# Nanobody recognition of a plant lipid-transfer protein

The target was a non-specific lipid-transfer protein from Malvoideae, a subfamily of the mallows. Its site comprised two helical stretches and their adjoining loops.

Target sequence: MFKLINILTILVLLTFSSEIADAAPPCQEVIVSITPCLSFIKGQPDPAPGCCSGAKGLAKQANTKLDRQGICECLKGVLPKIGPYDPKRFPLIAQKCGINTLIPPISATTDCTKV

Starting nanobody (VHH) sequence: QVQLVETGGGLVQPGGSLRLSCTASGFTLRDNIVRWVRQAPGKGLEWLSGIVPLRDTTTYADSVKGRFTISRDNAKNTLYLQMNSLQPDDTAVYFCAALILNVKDGGKPYSYKDYWGQGTQVTVSS

Predicted structure:
């Protein structure tokens, strides 16, 4: 009886642990990760130190369509609030940082359901 | 209730200085993207300066770089804009705004809300 109760408790905990599996990164973490890239997307010729490591870290968290869509929506809403920037420079981050994932231009009109 | 209140506007002569304050309630400025925006008479909104959280990265529009300084006092939950070398073209209503991230919105993980103060008038004139 005690062993059956303990096994059931363990199974319930494992089930809850599975359902708590990795959620998409919060928008604050997305913005912190790309903050070193801000000077580049605003027109500086090269990414600042930390841009590539931040972008690579974020790319590793974009494993599902839901993750990529969430990151896209975060950037779409936030980037206009931190000043003028060039949406066409987002693909250049991937190129300069050796990131294999396609990064689209991100503007106020980007359709994040297509990432 | 989220609220932003700007103070410190007024009339100043060309070449003068003002410091604007923006006190927040209902959220912590430290953890959110905060910025100053102005609207000159008959013109659209012009973004001036902002702070991105965690690294406290500050950015400036070219029109104010070197004359304006953004800062934040986390203990007072207050955002500042120090404005030096003011000219008539700086005449505007100045707004404080905050973008609050990760707001719960029907289970969406990437929700945010943008809050604005009511603004404070700055007039640069002889």
């Amino acid at each position: 009886m005690f062993k059956l109760i303990n096994i059931l408790t363990i199974l319930v905990l494992l089930t809850f642990s599975s359902e708590i599996a990795d959620a998409a990164p919060p928008c604050q973490e997305v913005i912190v990760s790309i903050t070193p890239c801000l000077s580049f997307i605003k027109g500086q010729p090269d990414p600042a130190p930390g841009c590539c490591s931040g972008a690579k870290g974020l790319a590793k968290q974009a494993n599902t369509k839901l993750d990529r869509q969430g990151i896209c929506e975060c950037l779409k809403g936030v980037l206009p609030k931190i000043g003028p920037y060039d949406p066409k420079r987002f693909p250049l981050i991937a190129q300069k940082c050796g990131i294999n994932t396609l990064i689209p231009p991100i503007s106020a009109t980007t359709d994040c359901t297509k990432v | 209730q989220v609220q932003l209140v700007e103070t410190g506007g007024g009339l100043v002569q060309p070449g003068g200085s003002l410091r604007l304050s923006c006190t927040a309630s209902g959220f912590t400025l430290r953890d959110n993207i905060v910025r100053w925006v102005r609207q000159a008479p008959g013109k659209g909104l012009e973004w001036l300066s902002g702070i991105v959280p965690l690294r406290d990265t500050t950015t400036y529009a070219d029109s104010v770089k070197g004359r304006f300084t953004i800062s934040r006092d986390n203990a007072k939950n207050t955002l500042y804009l120090q404005m030096n070398s003011l000219q008539p073209d700086d005449t505007a209503v100045y707004f404080c705004a905050a973008l609050i991230l990760n707001v719960k919105d029907g289970g969406k993980p990437y929700s945010y809300k943008d809050y604005w103060g009511q603004g404070t008038q700055v007039t640069v004139s002889s």

All structures and outcomes described here were computed, and remain predictions untested by measurement. Numbering runs sequentially along each chain, without an antibody scheme, and residues belong to the binder unless labelled as the target's.

## 1. D31R

In CDR1, D31 made a backbone hydrogen bond to target Q28. Predicted affinity following D31R turned out about unchanged, and the starting sequence remained the working design.

Arginine only grazed target Q28, while L54 gained contact with that residue and R55 with target T35. These changes may have offset one another.

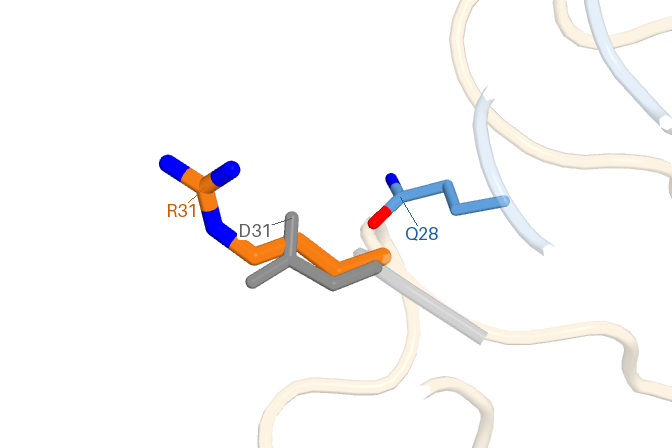
D31R beside target Q28, with the old side chain gray, the new one orange and the target blue. Throughout, dashed lines are the polar contacts of just the one model drawn; the text counts only contacts that most of the models share.

## 2. Y112Q

Y112 in CDR3 rested against target G77. The Y112Q variant was predicted to bind better and became the working design.

Glutamine lightly brushed target C27, E73, C74, G77 and V78. Elsewhere, R55 met target V32 and T35, hydrogen-bonding to the former's backbone. A slender, flexible side chain probably suited this helical surface better than a rigid ring.

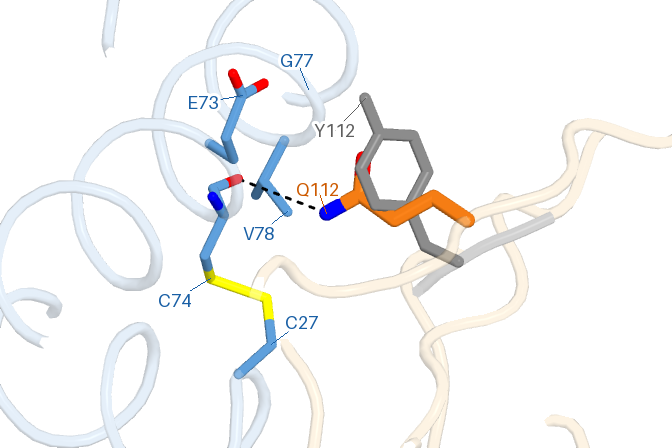
Y112Q with target C27, E73, C74, G77 and V78.

## 3. Y110T

Y110 in CDR3 lay across target P25, P26, C27, G70 and C74, and hydrogen-bonded to the backbone of target P25. Against the working design, Y110T was predicted to leave a poorer binder and was set aside.

Threonine packed only against target E73, and R55 lost its hydrogen bond. The short side chain apparently could not span loop and helix as the ring had.

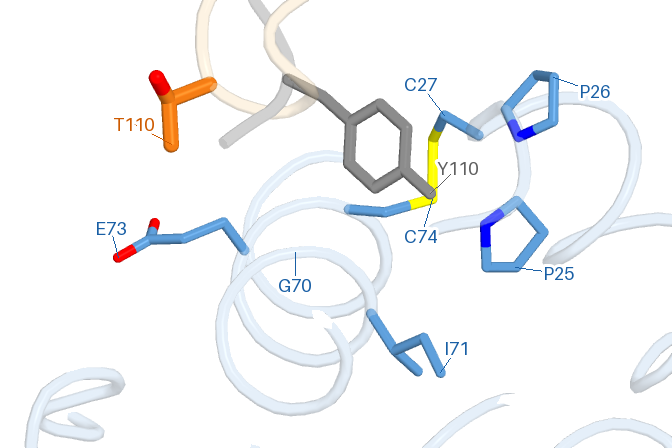
Y110T with target residues including P25, C27, G70, E73 and C74.

## 4. P53Y

P53 in CDR2 sat against target I31. Applied to this binder, P53Y was predicted to be detrimental, so proline stayed.

Tyrosine met target Q28 and V32 instead, and I33 lost contact with target I82. The larger residue may have disturbed neighbouring hydrophobic packing, or the loop may have needed proline's rigidity.

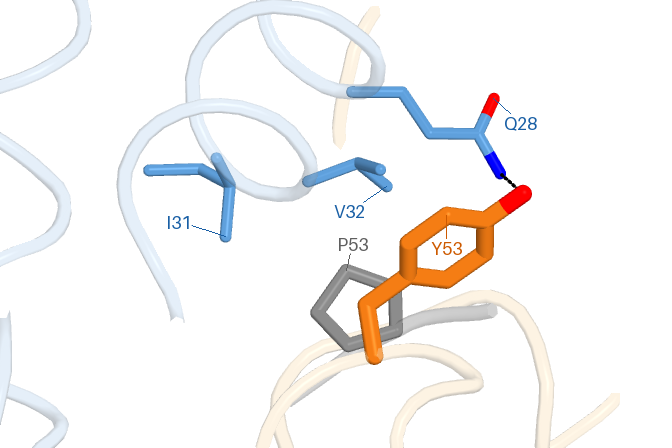
P53Y with target Q28, I31 and V32.

## 5. L99W and V103T

In CDR3, L99 contacted target V78 and K81, while V103 skimmed target Q28. With L99W and V103T together, predicted binding went down sharply, and neither was kept.

Tryptophan retained leucine's partners and added target G77, whereas threonine made no lasting contact. L101 lost target C27. Crowding by the indole was plausible, but the two substitutions were not tested separately.

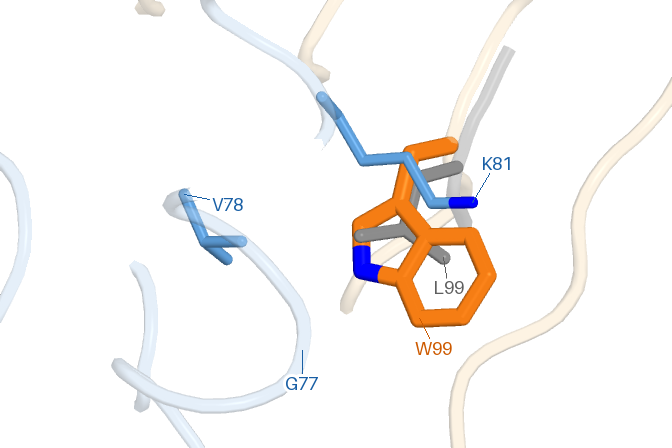
L99W with target G77, V78 and K81.

## 6. L99F and Y110W

This design replaced L99, which touched target V78 and K81, and Y110, which spanned the target's P25 loop and C74 helix. The pair gave approximate parity in predicted affinity and was not adopted.

Phenylalanine added target G77, while tryptophan lay against target A24, G70 and E73 without tyrosine's hydrogen bond. The salt bridge from D114 to target K81 disappeared. Aromatic packing may have compensated, although neither substitution's share was clear.

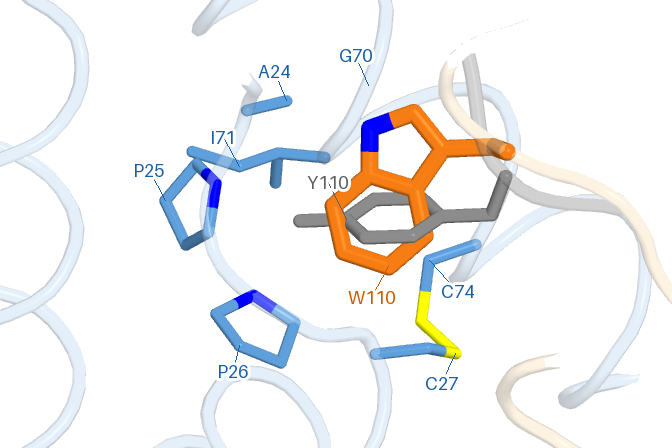
Y110W with target residues including A24, P25, G70 and C74.

## 7. R35E

R35 in CDR1 packed against target K81, placing like charges close together. Computed affinity following R35E turned out far lower, and arginine was retained.

Glutamate kept the packing and formed a salt bridge with the lysine. T59 gained contacts, while R55 lost its hydrogen bond and its hold on target T35. These changes did not explain so large a loss, and an attractive charge pair alone proved a poor guide.

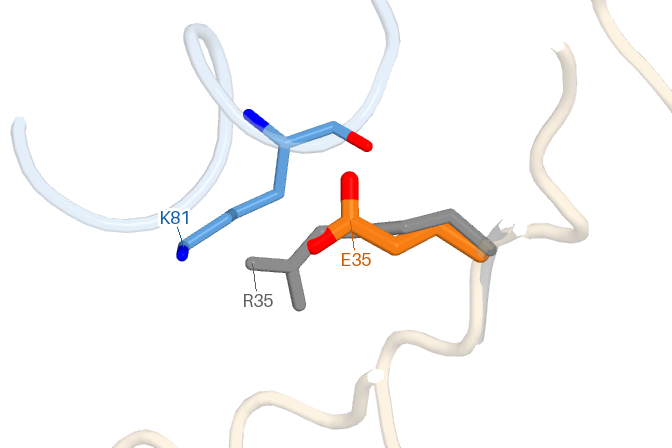
R35E beside target K81.

## 8. D114N

D114 in CDR3 formed a salt bridge with target K81. The D114N variant was expected to bind far worse and was dropped.

The complex could not be modelled reliably, leaving its contacts unknown. Asparagine preserves aspartate's size but lacks its charge, which may have been needed where R35 and target K81 converged. Design 6 had tolerated losing the bridge, but had kept that charge.

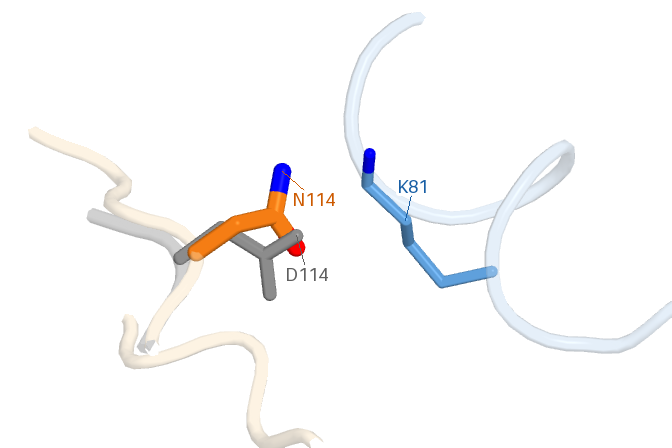
D114N beside target K81, with the variant laid onto the earlier design's pose.

## 9. N102L

In the working design, N102 of CDR3 only brushed target C27 and Q28. N102L was predicted to make the nanobody a poorer binder and was not carried forward.

Leucine found no steady partner, although T59 gained a hydrogen bond to the backbone of target I82. The contacts offered little explanation; asparagine may have supported the loop's shape.

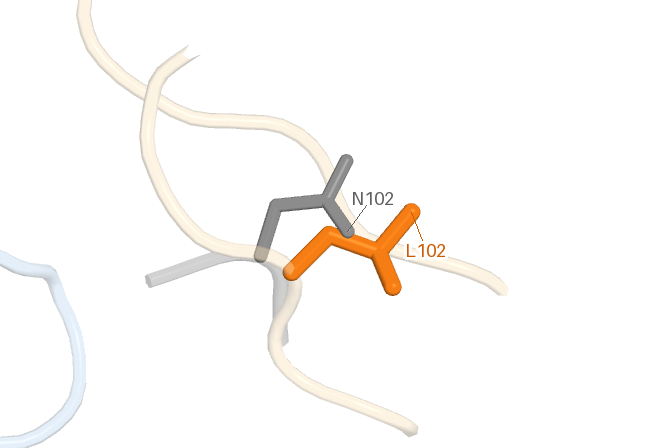
N102L, with no target residue close enough to be drawn.

## 10. T57V and V103P

T57 in CDR2 rested on target T35, and V103 in CDR3 grazed target Q28. Applied together, T57V and V103P were predicted to benefit binding, and both entered the working design.

Valine kept the contact with target T35, while proline had no stable partner. P53 reached target Q28 and T59 hydrogen-bonded to the backbone of target I82, although R55 lost contacts. A more hydrophobic contact or a stiffer CDR3 could have helped, but neither was isolated.

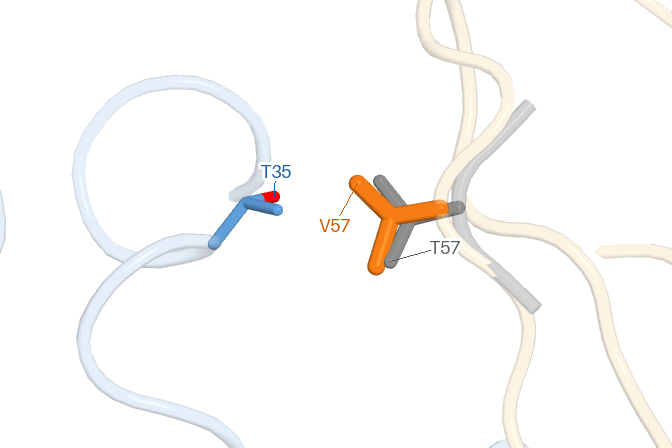
T57V beside target T35.

## 11. R35K

R35 still lay against target K81. With R35K, modelled binding fell steeply, so arginine again stayed.

Lysine scarcely reached target K81, and both V52 and P53 lost target I31. Since keeping and reversing the charge both fared badly, arginine's reach and flat guanidinium group probably mattered more than charge alone.

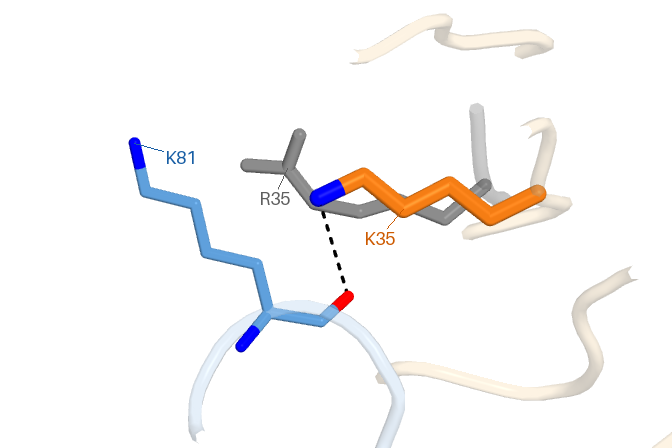
R35K beside target K81.

## 12. Q112E

By now Q112 packed against target G77 and hydrogen-bonded to the backbone of target C74. Q112E brought a predicted loss of affinity and was set aside.

Glutamate held no steady contact. Its carboxylate cannot donate a hydrogen bond to a backbone carbonyl, and nearby target E73 may have repelled it.

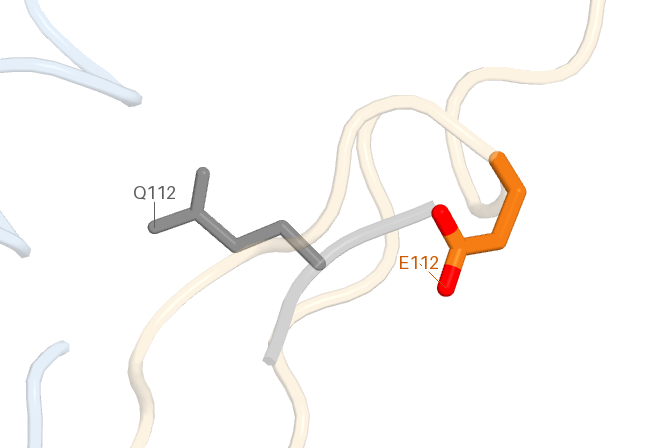
Q112E, with the old binder laid onto the new pose and no target residue near enough to draw.

## 13. L101W

L101 in CDR3 nestled against target C27 and Q28. Predicted affinity following L101W was much lower, and leucine was kept.

Tryptophan retained only target Q28. Although V52 gained target I82, it lost target I31, and I33 and P53 also lost contacts. The bulky ring probably shifted packing across the interface.

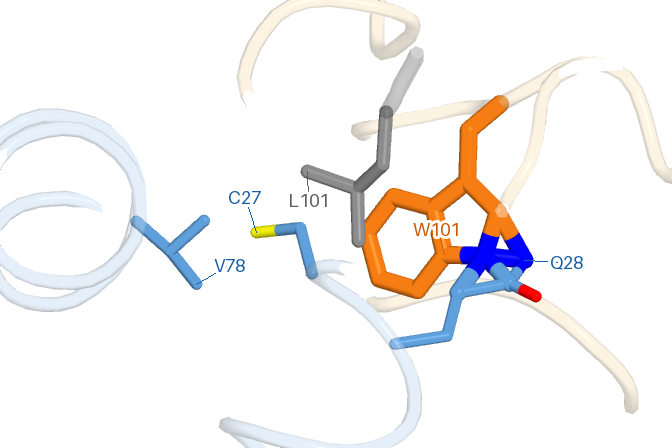
L101W with target C27, Q28 and V78.

## 14. Q112Y

Q112Y restored the starting tyrosine in place of the glutamine that contacted target C74 and G77. This variant was predicted to bind far worse, and glutamine remained.

Tyrosine touched target G77 without the hydrogen bond, while V52 and P53 lost target I31. As in design 2, the ring seemed to fit less well than the amide.

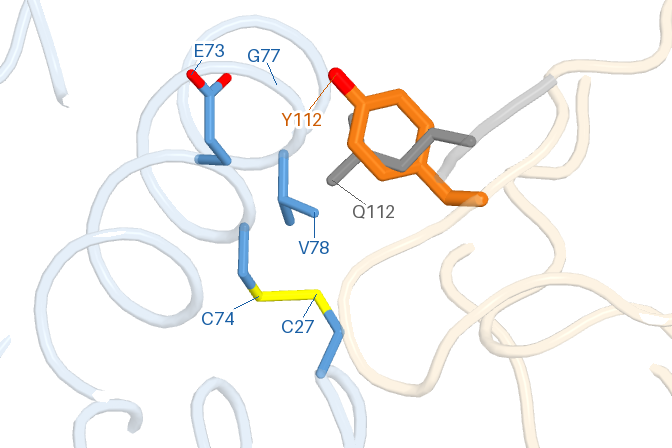
Q112Y with target C27, E73, C74, G77 and V78.

## 15. V52M

V52 in CDR2 contacted target I31. Against the working design, V52M was predicted to yield a better binder and was adopted.

Methionine reached target T35, L38 and I82. Its long, flexible side chain probably covered this largely hydrophobic patch well enough to outweigh the loss of T59's hydrogen bond and P53's contact with target Q28.

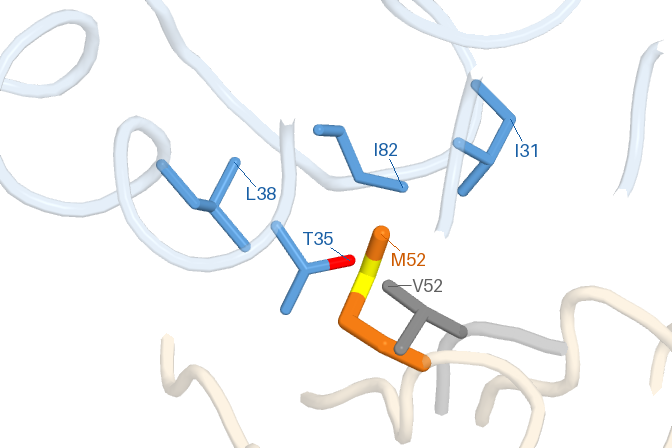
V52M with target I31, T35, L38 and I82.

## The final design and the target's preferences

Design 15 was the best overall. It carried V52M, T57V, V103P and Y112Q, and was predicted to bind far better than the start, with a confidently modelled interface.

Final sequence: QVQLVETGGGLVQPGGSLRLSCTASGFTLRDNIVRWVRQAPGKGLEWLSGIMPLRDVTTYADSVKGRFTISRDNAKNTLYLQMNSLQPDDTAVYFCAALILNPKDGGKPYSQKDYWGQGTQVTVSS

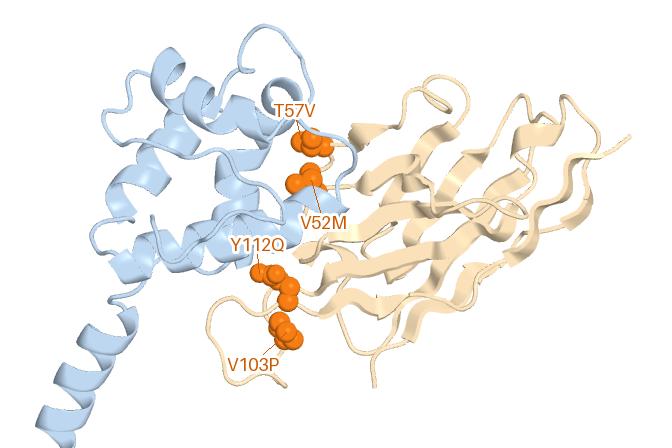
The final complex, with the target pale blue, the binder pale orange and side chains that differ from the start as orange spheres.

Around target K81, the predictions favored arginine at 35 and negatively charged aspartate at 114. Framework W47, never varied, hydrogen-bonded to that lysine's backbone and covered target I82 to P84, while I33, also untested, lay against target V78 and I82.

Along the target helix bearing I31, T35 and L38, they favored methionine at 52 and proline at 53, with valine at 57 supported only in combination with proline at 103. In CDR3, they favored an aromatic ring at 110, leucine at 101, asparagine at 102 and neutral glutamine at 112, although the last two were not among the final contacts. Leucine sufficed at 99.

The predictions disfavored large rings at 53, 101 and 112, and possibly tryptophan at 99. They also argued against shortening 110, placing an acid at 112, neutralizing 114, or replacing R35 merely because it sat beside a like charge.